# Editing a nanobody against a DUF2442 protein

How do you grip a surface that is both acidic and greasy? On this DUF2442 domain-containing protein from Gammaproteobacteria, carboxylates sit beside aromatic and aliphatic side chains. Covering the greasy parts is rewarding, but stripping water from a charge is costly unless a partner takes its place.

The target sequence: MKLKCFEHLEGYRFMLTFENGEIKQADLQELIGAYVAPDALSTARINPEWECLEFNDGMVDIEPKTLYRYATAAESRQAA

The starting nanobody: EVQLVESGGGLVQAGGSLRLSCAASGRTDSIDRMGWFRQAPGKERTFVARIKLGDGSTYYADSVKGRFTISRDNAKNTVYLQMNSLKPEDTAIYYCAALGSEDYSVVYAYWGQGTQVTVSS

In silico complex, binder last:
Amino acid sequence: MKLKCFEHLEGYRFMLTFENGEIKQADLQELIGAYVAPDALSTARINPEWECLEFNDGMVDIEPKTLYRYATAAESRQAA
Amino acid sequence: EVQLVESGGGLVQAGGSLRLSCAASGRTDSIDRMGWFRQAPGKERTFVARIKLGDGSTYYADSVKGRFTISRDNAKNTVYLQMNSLKPEDTAIYYCAALGSEDYSVVYAYWGQGTQVTVSS
């Protein structure tokens, strides 16, 4: 699983496009909020070698598989 | 429950080389990747180099590509940073860090105490 691209929406919300074609909108606050302040969200980038989502020059490093599982789990809890 | 100990720092003239070591102990089977970060005086800590322990793939900051090499010795649970062609701007405290393999691990949670590297002109 790889992250193809992302778009920062508002707050901790991101639109995430995965290589399998799925697009998920997820609030990342529970995943990264303790480590990434709101004004540091603009440091988001995809690592060119590992295709993970990074913040703060790689201090926060999210595997695409982890990001996909988080976004999927969050959607399931919200739908209930 | 993971401990990291750096060694190999010191004073070196510009153009010189140093090799840093980071020995990991404790639950080393729960580490997904390790890396080196550095903090120059009065500046924020920044990324230098990272390695995935499973397949050995590496990633470097642009400022050190071609000069620094990260490697691992799996038998010793140790990672190395070979620093060549050192410049005064490389002067910093170098920290070893580890990111765990547990679910939702997203941050380098384990850190060494740091080792000073000083590059004089």

Residues are numbered sequentially along each chain, not by an antibody scheme. All structures and outcomes here are computed, and none has been tested experimentally. Each mutant is compared with the template, meaning the best design so far.

## R33N + S105N

In the binder's CDR1, Arg33 packs on target Trp50 and forms salt bridges with target Asp61 and Glu63. Binder Ser105, in CDR3, grazes that same aspartate. Does this pair of edits favour binding or disfavour it?

The prediction strongly disfavours it. No reliable pose emerges, leaving no contacts to explain the loss or assign it to either edit.

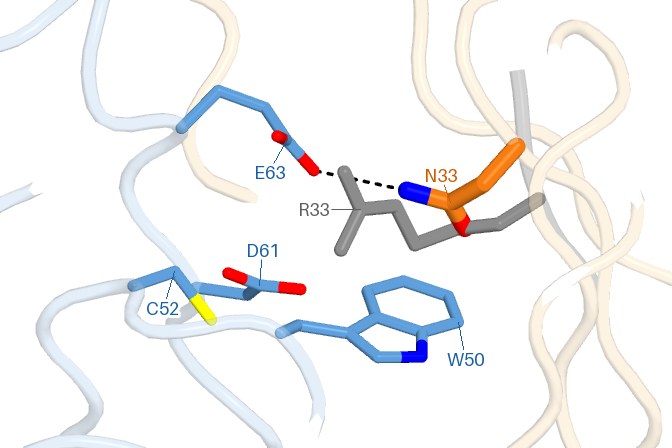
R33N near target Trp50, Asp61 and Glu63, with the old side chain gray, the new one orange and target residues blue. In every panel, a dashed line is a polar contact in that particular model; the text follows the consensus of the predictions, so the two can differ.

## D55S + D103E

Binder Asp55, in CDR2, has no lasting target contact, while Asp103 in CDR3 pairs with target Arg69. Can we call this change favourable?

It is predicted to be neutral. Binder Ser55 stays uninvolved and Glu103 keeps the salt bridge, which apparently accommodates a longer acid. The template stands.

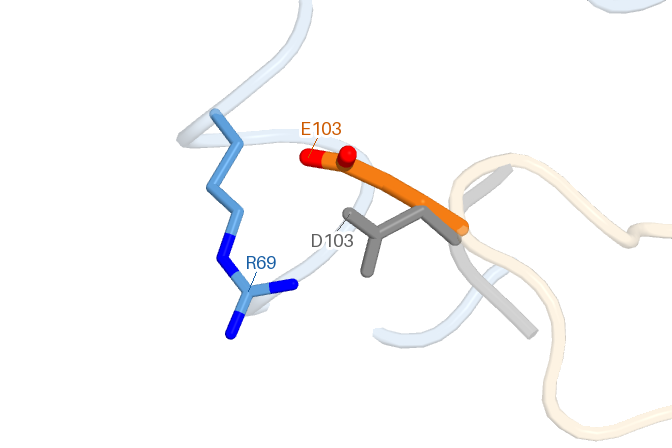
D103E beside target Arg69.

## D32E + I51L

The binder's Asp32, in CDR1, lies near the like-charged target Glu63, and its Ile51, in CDR2, brushes target Trp50. Should these edits be avoided?

Yes, predicted binding drops. Both look conservative, yet the mutant finds no convincing pose, and the cause is unclear.

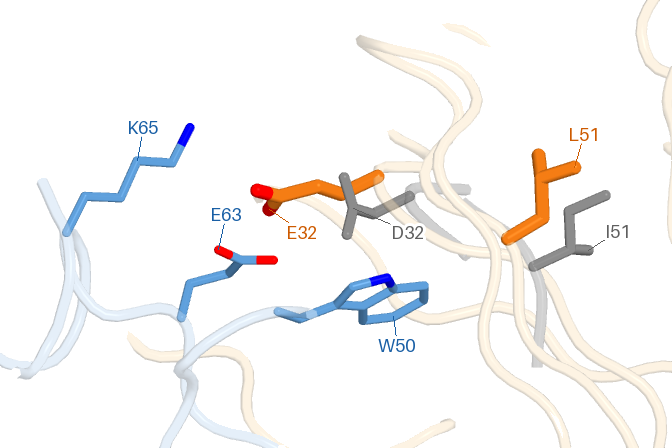
D32E + I51L near target Trp50, Glu63 and Lys65.

## Y59R + Y104E

Binder Tyr59, in CDR2, hydrogen-bonds to target Arg45 and lies along the target's Asn47 to Trp50. Binder Tyr104, in CDR3, rests on target Leu31, Thr66 and Tyr70. Is the mutant a better binder, a worse one, or equivalent?

Worse, as modelled, with no dependable pose. Replacing rings with charges may sacrifice packing, though the two effects cannot be separated.

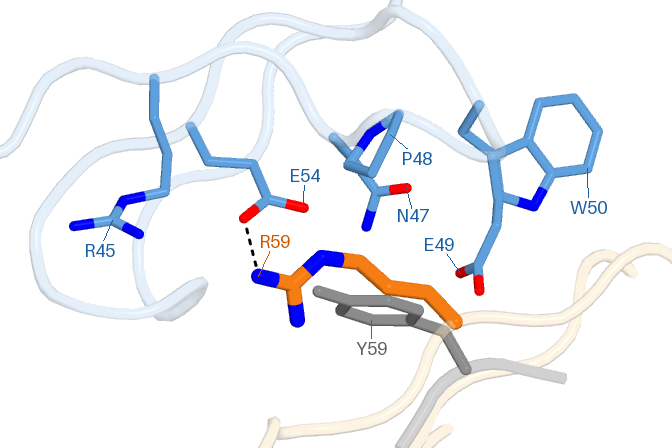
Y59R near target Arg45, Asn47, Glu49 and Trp50.

## R33N + K52F

Binder Arg33 pairs with target Asp61 and Glu63, and Lys52 in CDR2 also pairs with that glutamate. Both touch target Trp50. What is the consequence for binding?

Predicted binding is greatly reduced, and the pose is uncertain. R33N has now appeared in two heavy losses, making it a suspect, but never alone.

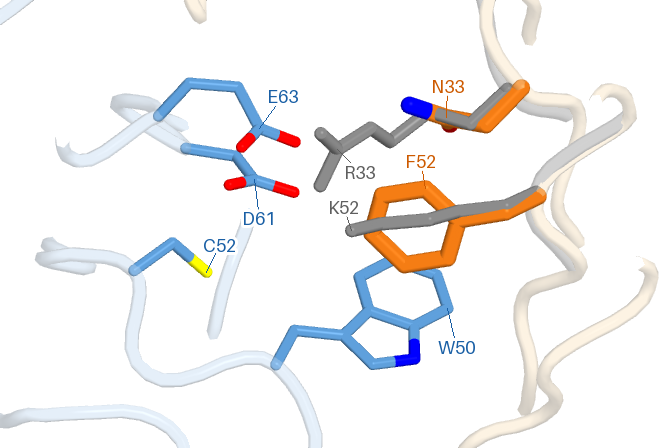
R33N + K52F laid onto the template's pose, near target Trp50, Asp61 and Glu63.

## R50K

The binder's Arg50, in CDR2, packs on target Trp50, forms salt bridges with target Glu54 and Asp61, and hydrogen-bonds to the backbone of target Gly58. Is lysine tolerated without loss of affinity?

Yes, and predicted affinity improves greatly, so this becomes the template. Lys50 gives up the glycine bond but keeps the packing and salt bridges. New backbone hydrogen bonds link binder Phe47 to target Asp57 and binder Thr58 to target Trp50. The smaller charged tip probably lets its neighbours settle more comfortably.

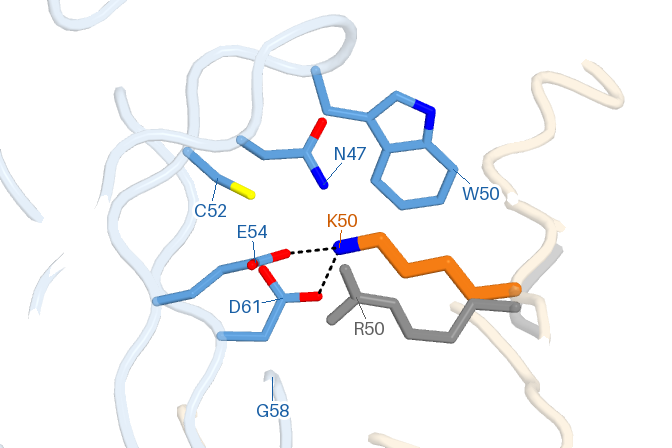
R50K among target Trp50, Glu54, Gly58 and Asp61.

## K50R + V107F

Binder Lys50 pairs with target Glu54 and Asp61, while Val107 in CDR3 touches target Tyr35. Do these edits favour binding or disfavour it?

They strongly disfavour it in the model. Binder Arg50 keeps the salt bridges, but the bond from binder Phe47 to target Asp57 disappears. Binder Phe107 reaches target Met59 as well as Tyr35. Undoing R50K could explain the loss, so phenylalanine's own effect is unknown.

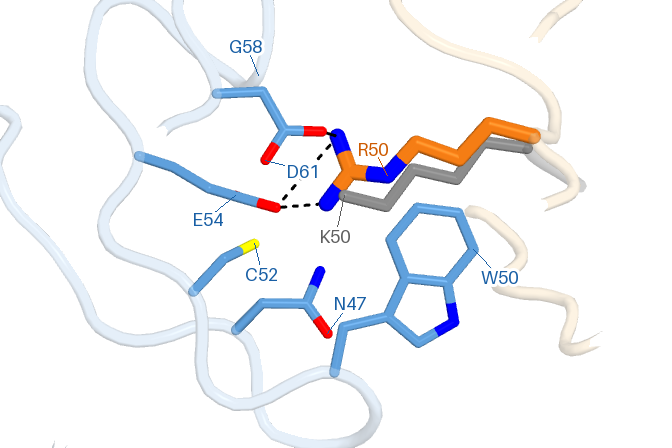
K50R among target Trp50, Glu54, Gly58 and Asp61.

## Y59Q + Y104K

Binder Tyr59 lines the target's Asn47 to Trp50 stretch, and binder Tyr104 covers target Leu31, Thr66 and Tyr70. Would you call this a favourable change?

No, it is predicted to be very unfavourable. Binder Gln59 hydrogen-bonds to target Asn47 and keeps some packing, while binder Lys104 retains only target Leu31. The uncovered helical patch is a plausible cause, though neither edit is isolated.

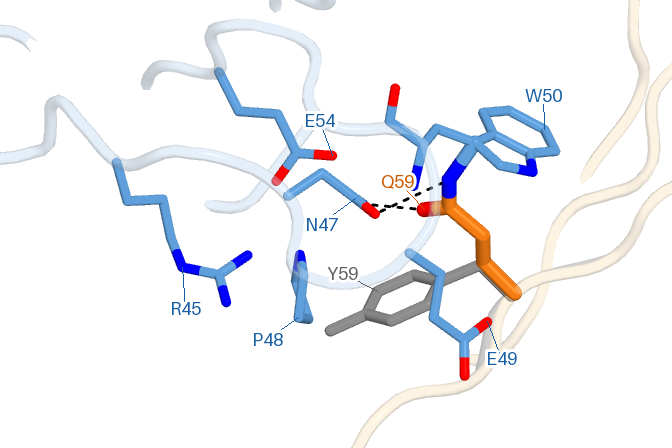
Y59Q near target Asn47, Pro48, Glu49 and Trp50.

## Y104G

This edit removes the binder ring lying on target Leu31, Thr66 and Tyr70. Should it be avoided?

Yes, predicted binding falls. Glycine hardly reaches target Leu31 and loses the rest. With no second edit involved, the tyrosine evidently contributes, probably by covering these helices, though glycine may also loosen the loop.

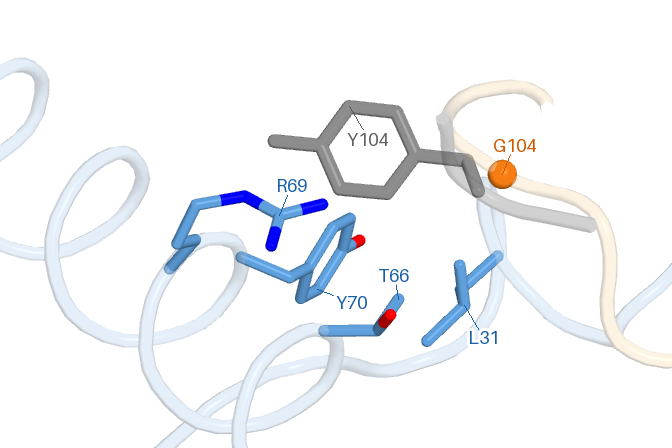
Y104G facing target Leu31, Thr66, Arg69 and Tyr70.

## R33L + S57N

Binder Arg33 pairs with target Asp61 and Glu63, and Ser57 in CDR2 leans on target Trp50. Better binder, worse binder, or equivalent?

Equivalent, by prediction, so the template stays. Binder Leu33 and Asn57 both pack on target Trp50. The arginine's salt bridges therefore look dispensable here, perhaps because hydrophobic contact compensates.

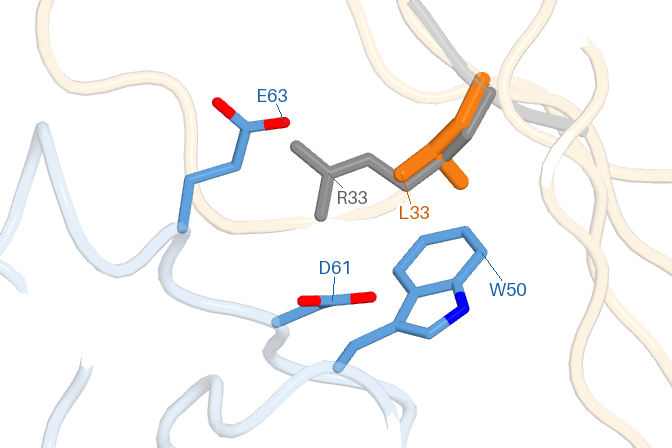
R33L near target Trp50, Asp61 and Glu63.

## V106M

Binder Val106, in CDR3, nestles among target Leu31, Tyr35, Val60 and Ile62, its backbone hydrogen-bonded to that of target Asp61. How does methionine affect binding?

Predicted binding is sharply reduced. Met106 keeps the backbone bond but loses target Val60, and nearby binder Tyr108 loses its packing and backbone bond with target Met59. The pocket seems shaped for a compact, branched side chain, and a longer one may displace the loop.

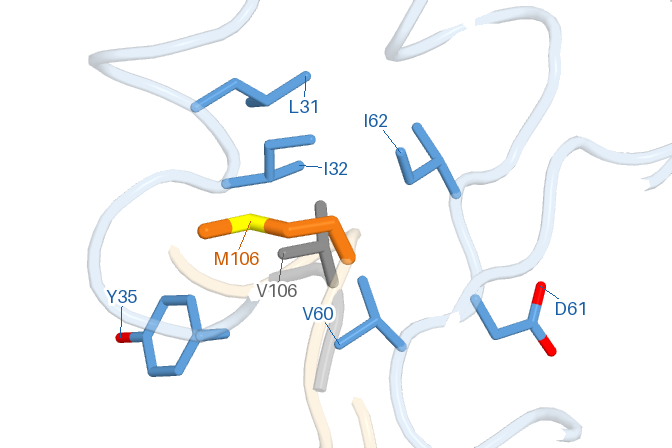
V106M among target Leu31, Tyr35, Val60 and Ile62.

## R33H + K50F

Binder Arg33 pairs with target Asp61 and Glu63, and binder Lys50 with target Glu54 and Asp61. Are rings tolerated here without loss of affinity?

No, much of the predicted affinity is lost, and no credible pose remains. Since Arg33 has proved replaceable, suspicion leans toward K50F leaving the target's acids unpartnered, but histidine may contribute.

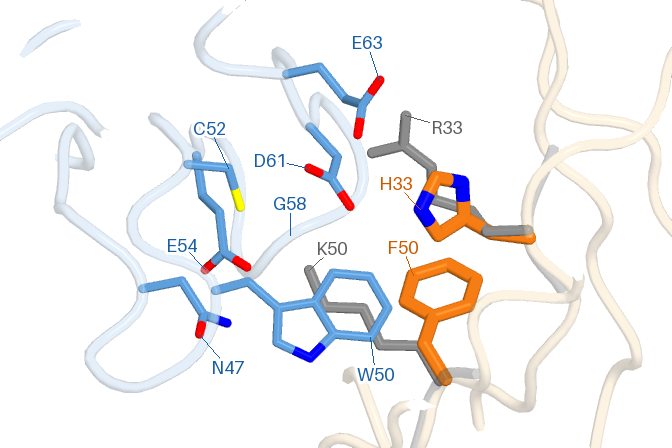
R33H + K50F laid onto the template's pose, near target Trp50, Glu54, Asp61 and Glu63.

## I51T + V106A

Binder Ile51 skims target Trp50, while binder Val106 fills the target's hydrophobic pocket. Do these edits favour binding or disfavour it?

They are predicted to disfavour it heavily. Binder Thr51 stays marginal, and Ala106 keeps target Leu31 and Ile62 but loses Tyr35 and Val60. An underfilled pocket is the likely cause, although I51T could matter too.

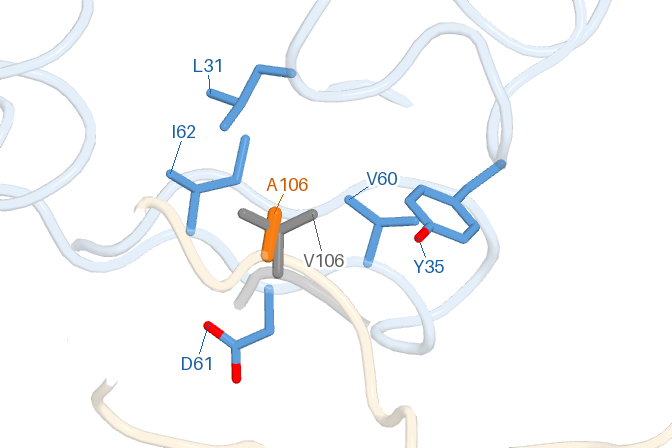
V106A among target Leu31, Tyr35, Val60 and Ile62.

## D32E + K50S

Binder Asp32 sits near target Glu63, and binder Lys50 pairs with target Glu54 and Asp61. Could this change be favourable?

No, the model finds it strongly unfavourable. Binder Glu32 still faces a like charge, and Ser50 touches target Trp50 without any salt bridge. That suggests position 50 needs its positive charge, with the caveat that D32E also appeared in an earlier loss.

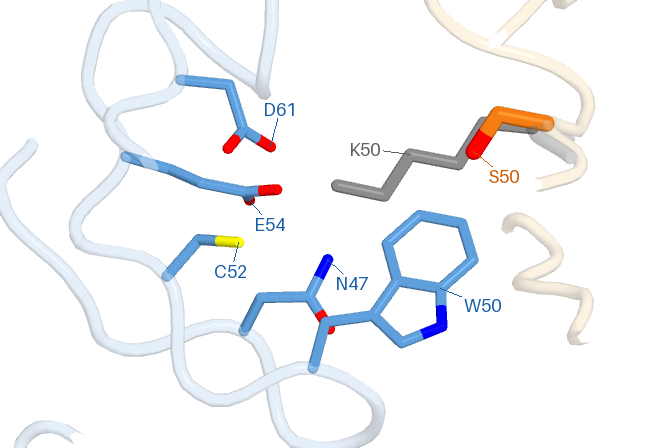
K50S near target Trp50, Glu54 and Asp61.

## R33I + Y108F

Binder Arg33 pairs with target Asp61 and Glu63. Tyr108, in CDR3, packs on target Met59 and shares a backbone hydrogen bond with it. Should these edits be avoided?

No, they boost predicted binding, and the new template keeps both. Binder Ile33 packs on target Trp50, as leucine did, while Phe108 preserves the tyrosine's contacts. Nonpolar side chains plausibly suit these greasy partners, but neither edit can claim the gain alone.

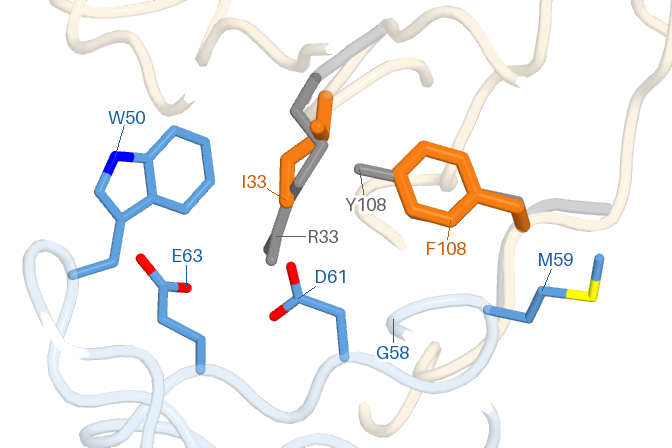
R33I + Y108F with target Trp50, Met59, Asp61 and Glu63.

## Y59T + D103L

Binder Tyr59 packs along the target's Asn47 to Trp50, and binder Asp103 forms a salt bridge with target Arg69. Is the result better, worse, or equivalent?

A better binder is predicted, and both edits join the template. Binder Thr59 hydrogen-bonds to target Asn47 and Glu49 while still touching Trp50, and binder Leu103 packs on target Arg69. A short hydroxyl side chain may suit this polar loop, and an exposed salt bridge may be worth little, but the credit cannot be divided.

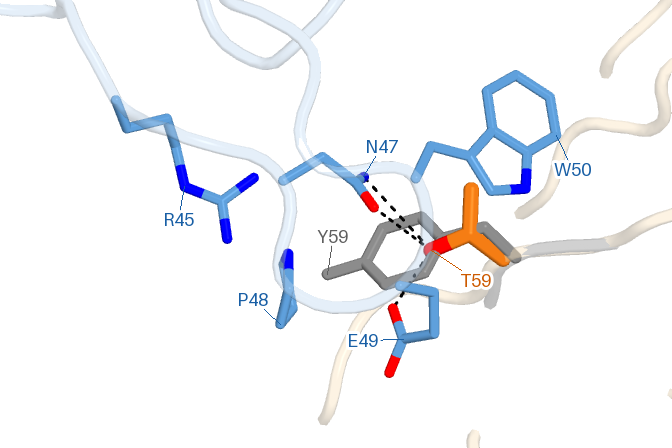
Y59T near target Asn47, Pro48, Glu49 and Trp50.

## S105M + V106L

Binder Ser105 lightly touches target Asp61, and binder Val106 contacts target Leu31, Tyr35, Val60 and Ile62. What happens to binding?

Predicted binding is much reduced. Binder Met105 only grazes target Tyr35, and Leu106 loses target Val60 and Ile62. Binder Leu103 and Tyr104 also slip off target Arg69 and Thr66, respectively. A poor pocket fit may shift the loop, though S105M could share the blame.

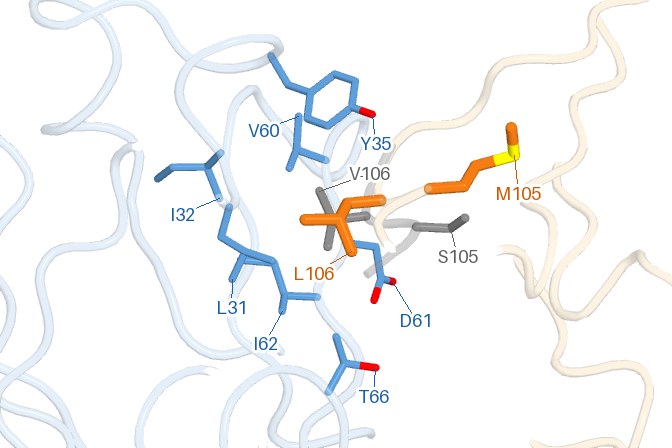
S105M + V106L near target Leu31, Tyr35, Val60 and Ile62.

## What this target wants

The best design carries R33I + R50K + Y59T + D103L + Y108F. It is predicted to bind far better than the start, with a confidently modelled interface.

Its sequence: EVQLVESGGGLVQAGGSLRLSCAASGRTDSIDIMGWFRQAPGKERTFVAKIKLGDGSTTYADSVKGRFTISRDNAKNTVYLQMNSLKPEDTAIYYCAALGSELYSVVFAYWGQGTQVTVSS

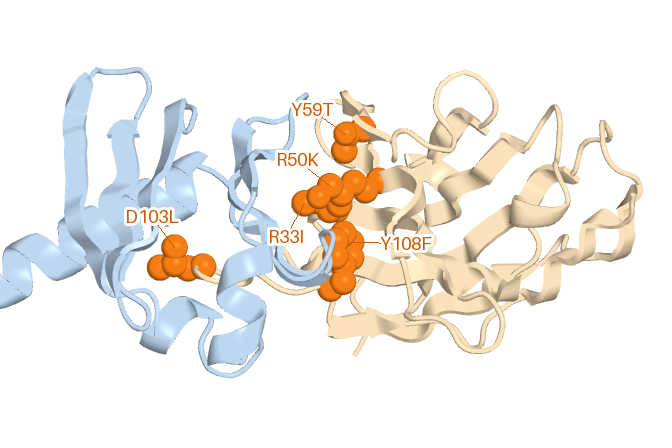
The final complex, with the target pale blue, the binder pale orange and side chains that differ from the start as orange spheres.

The predictions favour a compact positive charge at binder position 50, facing target Glu54 and Asp61. Lysine beats arginine, and both mutants with an uncharged residue there fare badly.

In CDR3, they favour valine at 106 for the target's hydrophobic pocket and tyrosine at 104 over target Leu31, Thr66 and Tyr70. The backbones of binder Val106 and Phe108 hydrogen-bond to the target strand at Asp61 and Met59.

On the weaker evidence of paired edits, the predictions also favour binder Ile33 against target Trp50, Thr59 beside target Asn47 and Glu49, Leu103 on target Arg69, and Phe108 on target Met59. Even on this acidic surface, some salt bridges can apparently give way to packing.

They argue against resizing binder Val106, stripping the ring from Tyr104 or removing the charge at 50, and they counsel caution with R33N and D32E.